Researcher: The target is an inhibitor I9 domain-containing protein from Panaeolus cyanescens, possibly just one domain of it, and the binder is a nanobody. Both are numbered sequentially along the chain, without an antibody numbering scheme.

Target: MDTSSTNNTSPVLTINKAENPTGEHIIAVKKDANLEDVIKLAKDPKSVTRLDIIHAFCGTFDKETLDKFLSHPDVRRVSEDGFMDD

Starting nanobody: QVQLVESGGGLVQAGGSLRLSCAASGISVSSDVMGWYRQAPGKERELVAGILSTVDLTYYADSVKGRFTISRDNAKNTVYLQMNSLKPEDTAVYYCAAIKLRPRPALYWGQGTQVTVSS

Predicted structure:
């Protein structure tokens, strides 16, 4: 029973949906990873907003870019940004 | 404008607990990024915990994971840091911080509240 190597590469993520989406996405990065290395995958990296307090960034991304984030080993979550009725 | 006012700091014995509060105005704890930093004497300010409630995202530094909990009260527009099992190395000035997302992202800081953990 040797499954240690499979635990290092999470399955492909799915986008956490928002009930009232804004059209932006929030990309949360693993704590041991460099935020900028993931940001560079965006087609316009200068347009993203860094959310350093939660080790994340947000912006508007096309499907191709979102797919790259979803399969990237340093990304821990991809979420739609949205309003909450809290 | 934006104001972040911390309270709840003080002197506590090791193993004790404190709850810090950050009362916010000009920013929304339910839709903006909120968090806590700390700075010990002679050290750089470090991120302790953060929350973005719209997407249910939290962050905790490894040194506080399992001991500290960030939370909010939307009605009071207030963020909390519950600090349990306090250690002398948790001694620092604790700062509330926020990223106001609209109309443009901007970072704001509180004035800080002292936490001192005695052995």
């Amino acid at each position: 029973m040797d499954t240690s190597s499979t635990n290092n590469t999470s399955p492909v993520l799915t986008i956490n949906k928002a009930e009232n989406p804004t059209g932006e996405h929030i990309i949360a990065v693993k704590k041991d990873a460099n935020l900028e290395d993931v940001i560079k995958l965006a087609k316009d990296p200068k347009s993203v907003t860094r959310l350093d307090i939660i080790h994340a960034f947000c912006g508007t991304f096309d499907k191709e870019t979102l797919d790259k984030f979803l399969s990237h080993p340093d990304v821990r979550r991809v979420s739609e940004d949205g309003f909450m009725d809290d | 404008q934006v104001q972040l006012v911390e309270s709840g700091g003080g002197l506590v014995q090791a193993g004790g607990s404190l709850r810090l509060s950050c009362a916010a105005s000009g920013i929304s704890v339910s839709s903006d990024v909120m968090g806590w930093y700390r700075q010990a004497p002679g050290k750089e300010r470090e991120l302790v915990a953060g929350i973005l409630s719209t997407v249910d995202l939290t962050y905790y530094a490894d040194s506080v994971k399992g001991r500290f909990t960030i939370s909010r009260d939307n009605a009071k527009n207030t963020v909390y840091l519950q600090m349990n099992s306090l250690k002398p190395e948790d001694t620092a000035v604790y700062y509330c911080a926020a990223i106001k997302l609209r109309p443009r992202p901007a970072l704001y800081w509180g004035q800080g509240t002292q936490v001192t953990v005695s052995s």

Where is the site?

Modeller: It spans target strands carrying I26, A28, L51, R76 and R77, and loops that include K31, I53, I54 and D81 to M84. All structures and outcomes here are computed, with binding judged by a prediction model's score rather than by experiment.

Researcher: What happens with L to Q at position 52 in CDR2, plus I to L at 99 and P to L at 105 in CDR3?

Modeller: The modelled interface deteriorates sharply. The original residues touch the target's I54, L51 and I53, and T49, respectively. The variant cannot be placed reliably, and no single mutation can be blamed.

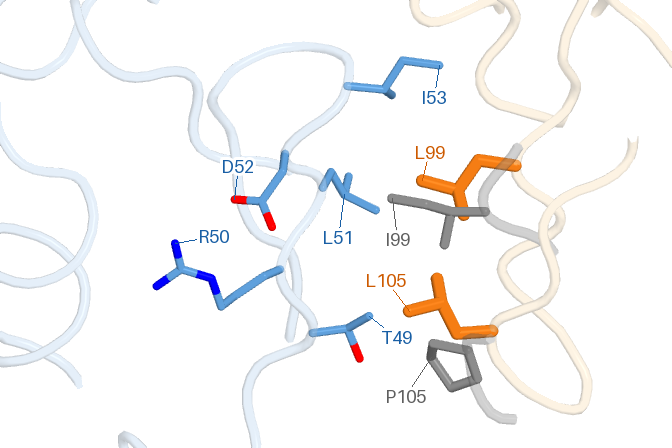
I to L at 99 and P to L at 105 near target T49 to I53, with old side chains gray, new ones orange and the target blue. Here and below, any dashes link polar atoms that lie close in one sampled model; a bond that most other predictions lack is treated as absent in the text.

Researcher: And A to Y at position 97, at the base of CDR3?

Modeller: Predicted affinity falls. Alanine only grazes the target's I53, while tyrosine presses against it. The binder's V33 and I99 lose that residue, so the ring probably crowds out existing contacts.

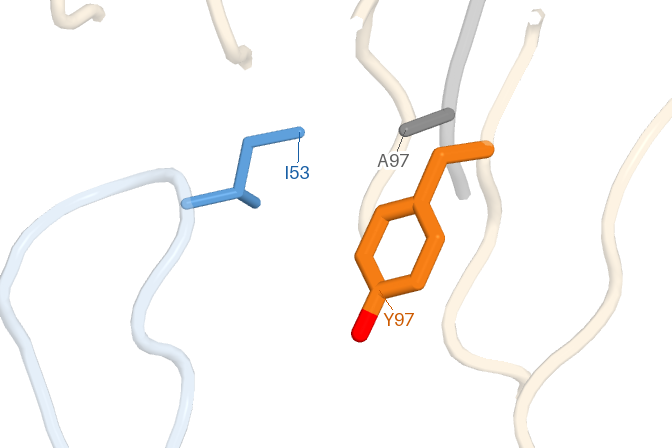
A to Y at 97 beside target I53.

Researcher: What about L to Q at position 52 alone?

Modeller: It is inferior by the score. Glutamine still meets the target's I54, but a polar amide is presumably a poorer partner for that hydrocarbon side chain.

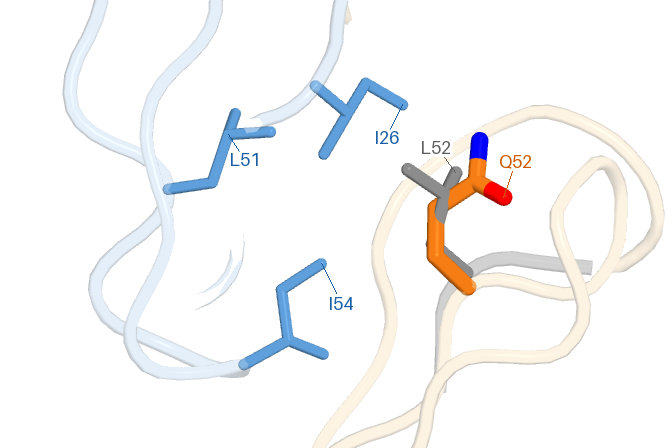
L to Q at 52 with target I26, L51 and I54.

Researcher: How does S to N at position 31, in CDR1, fare?

Modeller: Predicted affinity rises. Serine has no consistent contact, whereas asparagine lies against the target's M84 and hydrogen-bonds to its backbone, probably thanks to its longer reach. This variant becomes the working design.

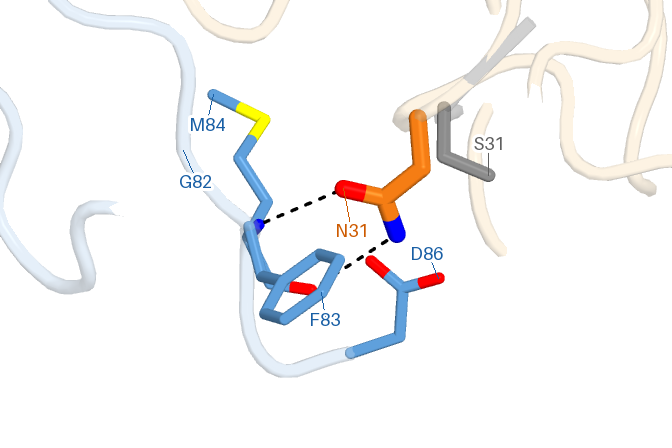
S to N at 31 near target G82, F83 and M84.

Researcher: Take three CDR2 mutations together: L to I at position 52, D to E at 56 and L to Y at 57.

Modeller: Predicted affinity decreases. Position 52 keeps the target's I54, and 56 keeps its backbone hydrogen bond to R77. Tyrosine adds I54 and R76 to leucine's contacts with A28 and R77, but the binder's T58 loses its backbone bond to R76. That loss may matter, though the mutations' effects are entangled.

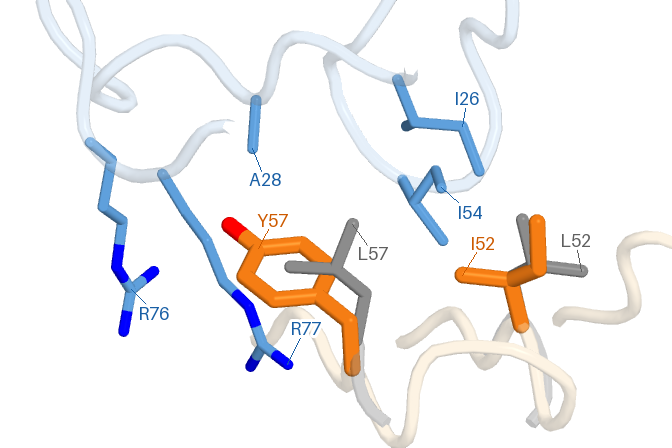
L to Y at 57 and L to I at 52 with target A28, I54, R76 and R77.

Researcher: What does I to D at position 99 do?

Modeller: The modelled interface deteriorates. Isoleucine rests on the target's L51 and I53, while aspartate only skims that stretch. A short, charged side chain likely suits this hydrophobic patch poorly, especially near the target's D52.

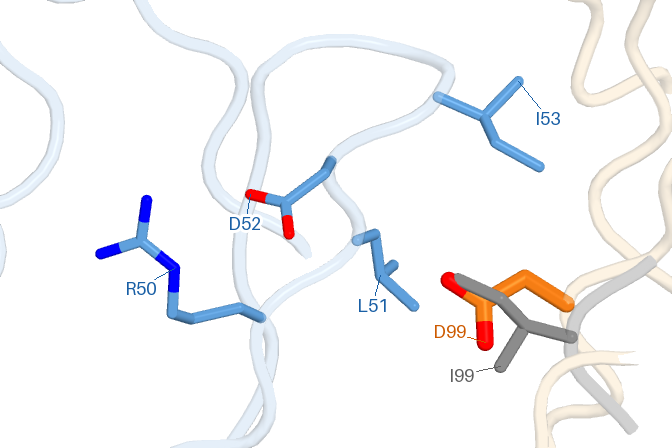
I to D at 99 beside target R50 to I53.

Researcher: And G to K at position 50, in CDR2?

Modeller: Predicted affinity falls steeply, and no dependable pose emerges. Glycine sits just within reach of the target's I53 and I54, so there may be no room for a long, charged side chain.

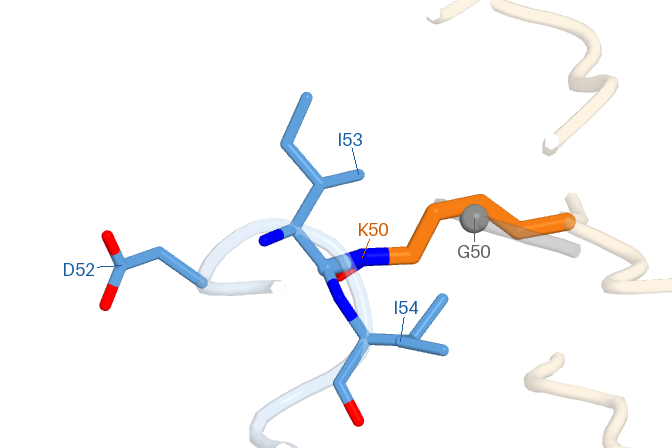
G to K at 50 with target D52, I53 and I54.

Researcher: What about T to S at position 54, in the same loop?

Modeller: The modelled interface improves. Threonine leans on the target's G82, F83 and M84, whereas serine hydrogen-bonds to the G82 backbone. Shedding the methyl group perhaps lets the hydroxyl settle into place. The working design now carries N31 and S54.

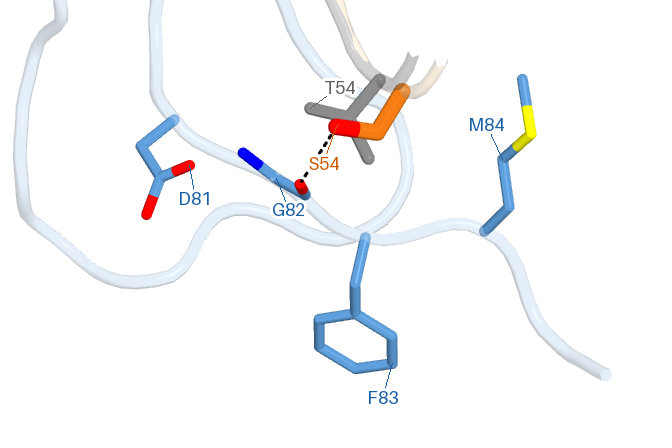
T to S at 54 beside target D81 to M84.

Researcher: How does L to F at position 52 compare?

Modeller: Predicted affinity decreases. Phenylalanine keeps the target's I54 and also reaches I26 and L51, so the contacts alone don't explain the result.

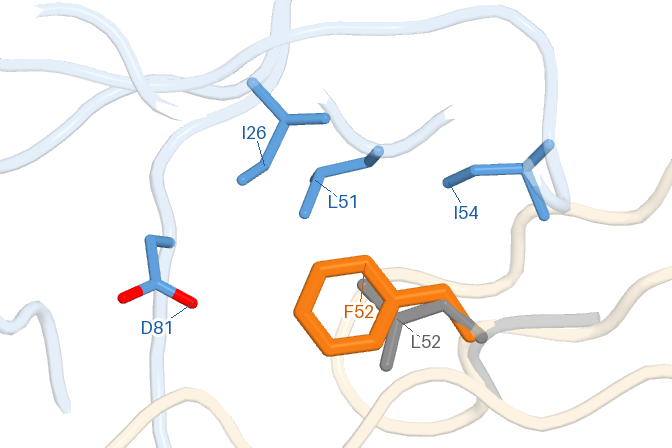
L to F at 52 among target I26, L51 and I54.

Researcher: And N to R at position 31?

Modeller: That variant is inferior by the score. Arginine still touches the target's F83 and M84 but lacks asparagine's bond to the M84 backbone, and the binder's S54 loses its bond to G82. Those hydrogen bonds appear to matter.

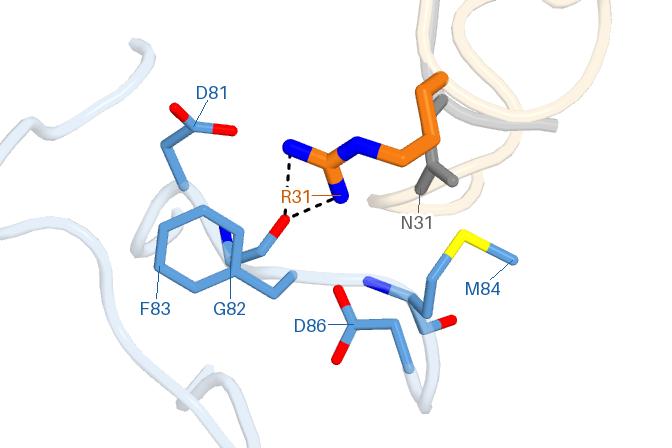
N to R at 31 near target G82, F83 and M84.

Researcher: What happens with L to I at position 52 by itself?

Modeller: Predicted affinity falls a long way, although both isomers touch the target's I54. Branching nearer the backbone may fit badly, but the contacts explain neither the size of the drop nor why the earlier combination containing it suffers less.

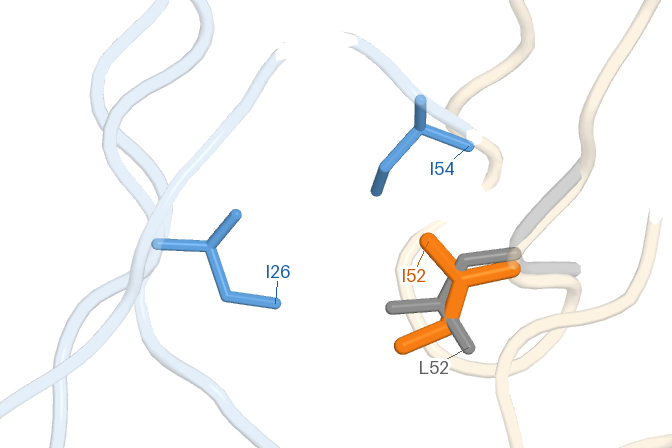
L to I at 52 with target I26 and I54.

Researcher: What about S to G at position 54?

Modeller: The modelled interface deteriorates greatly. The hydrogen bond to the target's G82 disappears, leaving only a faint touch on M84. Glycine may also loosen the binder's loop.

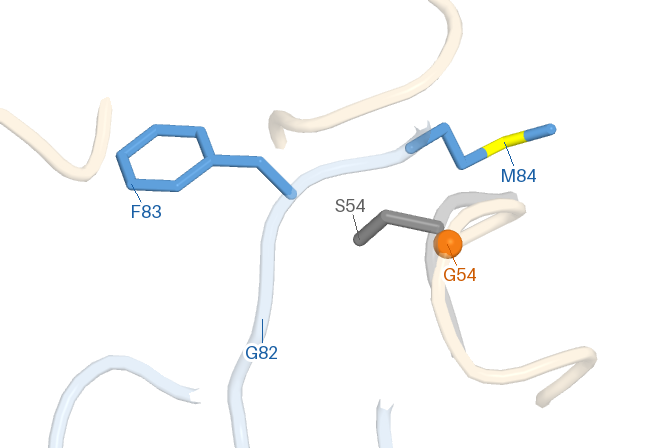
S to G at 54 beside target G82, F83 and M84.

Researcher: And L to Y at position 107, in CDR3?

Modeller: Predicted affinity is essentially unchanged. Leucine brushes the target's I53, while tyrosine hydrogen-bonds to D52 and the backbone of R50 and D52. Those bonds may merely replace ones to water. The working design keeps leucine.

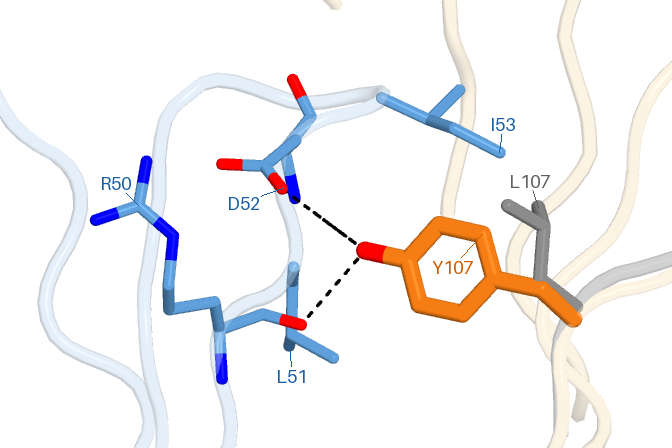
L to Y at 107 near target R50 to I53.

Researcher: How does Y to P at position 59, in CDR2, fare?

Modeller: It is far inferior by the score. Tyrosine spans the target's K31, I54 and H55, and proline retains only I54. The binder's S54 and T58 also lose their hydrogen bonds to G82 and R76, suggesting that proline distorts CDR2.

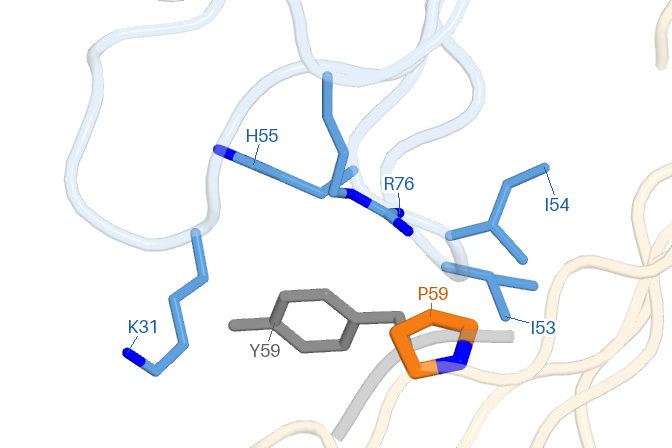
Y to P at 59 with target K31, I54, H55 and R76.

Researcher: What about S to A at position 53, also in CDR2?

Modeller: The modelled interface holds about level. Either residue makes only marginal contact with the target's M84, so this hydroxyl seems dispensable. The mutation is not carried forward.

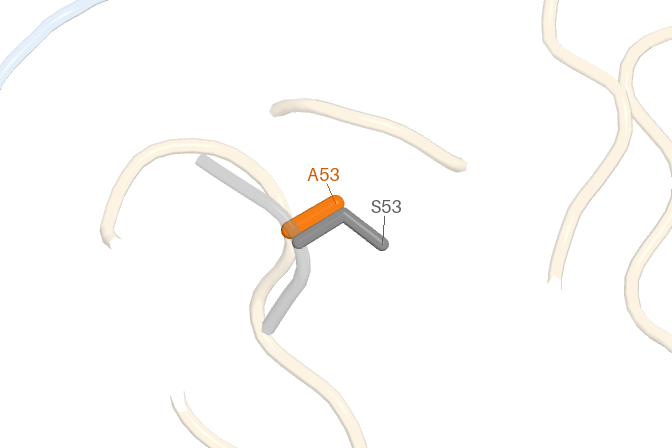
S to A at 53, with no target residue close enough to draw.

Researcher: Take S to E at position 30 and V to E at 33, both in CDR1, with S to V at 54.

Modeller: Predicted affinity decreases sharply, with no trustworthy pose. Beforehand, the binder's S30 grazes target M84, V33 nestles against L51, I53 and I54, and S54 bonds to G82. Burying a charge at 33 or losing that bond could each hurt, but this variant cannot separate them.

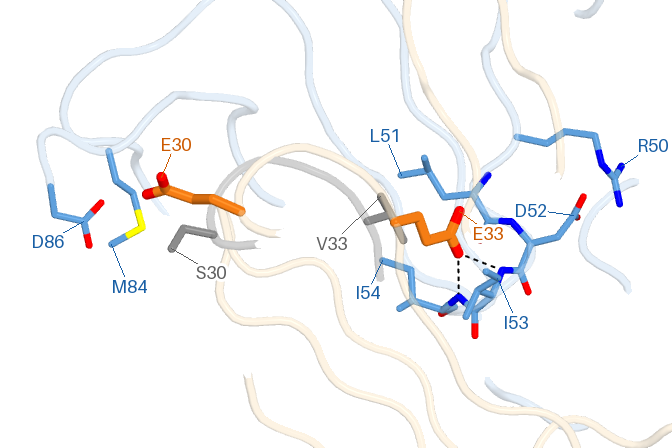
V to E at 33 and S to E at 30 with target L51, I53, I54 and M84.

Researcher: And A to S at position 97?

Modeller: Predicted affinity stays about the same, and alanine remains. Serine likewise only brushes the target's I53. Given the tyrosine result, small size seems more important here than polarity.

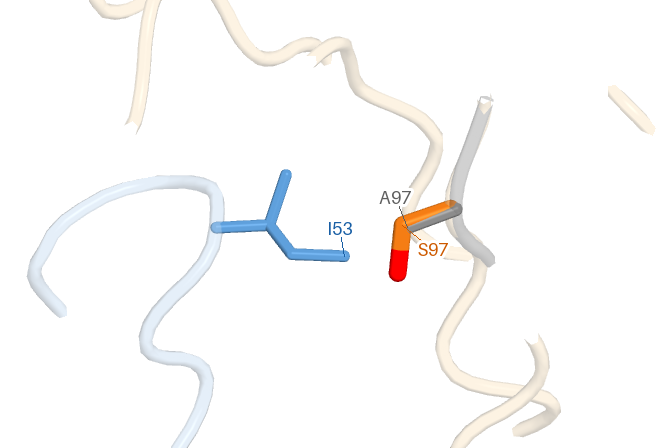
A to S at 97 beside target I53.

Researcher: What about G to Y at position 50 and L to Q at 52, with R to K at 102 in CDR3?

Modeller: The modelled interface deteriorates markedly, and the pose shifts. Tyrosine meets the target's I54 and bonds to R76, glutamine trades I54 for hydrogen bonds to S79 and E80, and the salt bridge from 102 moves from D81 to E24. Meanwhile the binder's V33 loses I53 and I54, and N31 no longer rests on M84. The new polar contacts apparently cannot compensate, whichever mutation drives the shift.

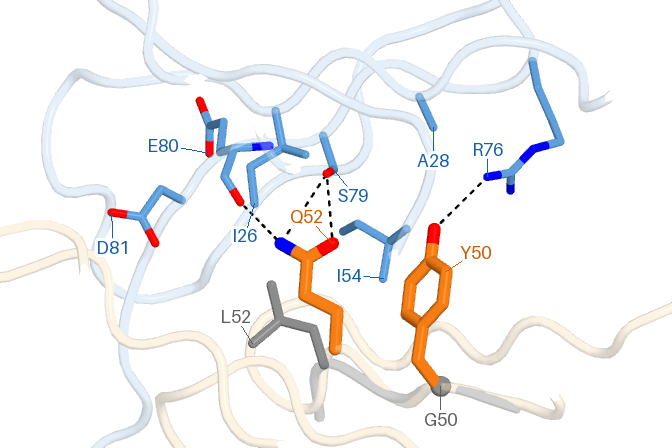
L to Q at 52 and G to Y at 50 near target I54, R76, S79 and E80, with the old binder laid onto the new pose.

Researcher: And within CDR3, I to F at position 99, L to R at 101 and L to Y at 107?

Modeller: Predicted affinity increases, making this the working design. Position 99 exchanges the target's I53 for T49 while keeping L51, and Y107 now sits firmly against I53. Where leucine 101 only skims L51, arginine lies along it and forms a salt bridge with D81, replacing the one from the binder's R102. The binder's P105 also leaves T49. Since Y107 alone changes little, the gain may come from 99, 101 or the combination.

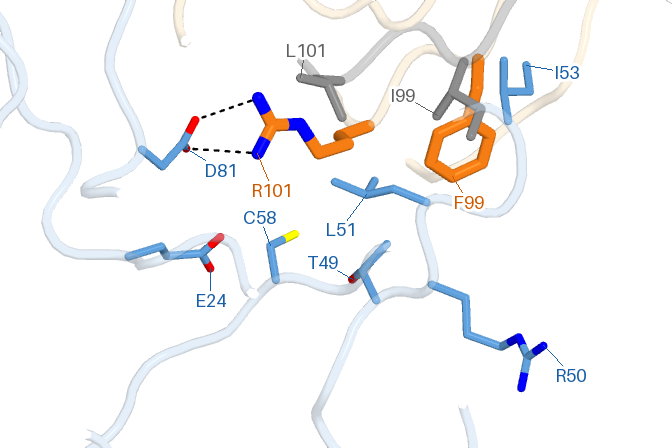
I to F at 99 and L to R at 101 with target T49, L51, I53 and D81.

Researcher: Which design comes out best overall?

Modeller: That one, carrying N31, S54, F99, R101 and Y107. Its modelled interface is confident and far superior to the starting one by the score.

Final nanobody: QVQLVESGGGLVQAGGSLRLSCAASGISVSNDVMGWYRQAPGKERELVAGILSSVDLTYYADSVKGRFTISRDNAKNTVYLQMNSLKPEDTAVYYCAAFKRRPRPAYYWGQGTQVTVSS

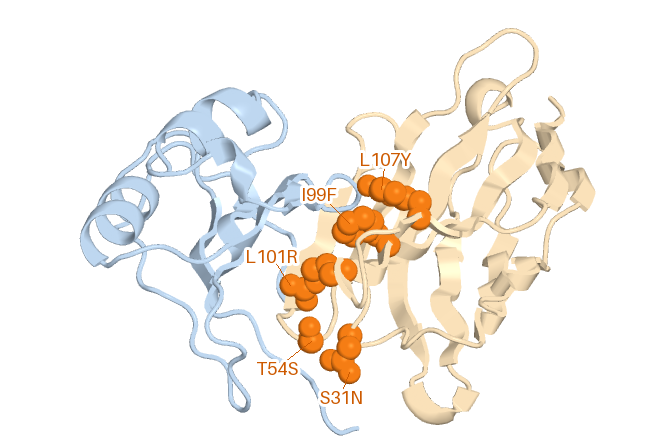
The final complex, target pale blue and binder pale orange, with side chains that differ from the start as orange spheres.

Researcher: So what does this target want from a binder?

Modeller: The predictions favor hydrophobic cover for the target's L51, I53 and I54, supplied by the binder's V33, Y37, L47, L52, L57, Y59, F99 and Y107. Leucine beats every alternative tried at 52. The target's G82 to M84 loop suits compact polar side chains that bond to its backbone, namely the binder's N31 and S54. CDR2 positions 55, 56 and 58 make backbone hydrogen bonds with target R76 and R77, while the binder's D62 and R101 pair with K31 and D81.

The predictions disfavor bulk at binder positions 50 and 97, an acid at 99, arginine at 31, glycine at 54 and proline at 59. Extra contacts alone do not ensure higher predicted affinity, particularly when they displace existing ones.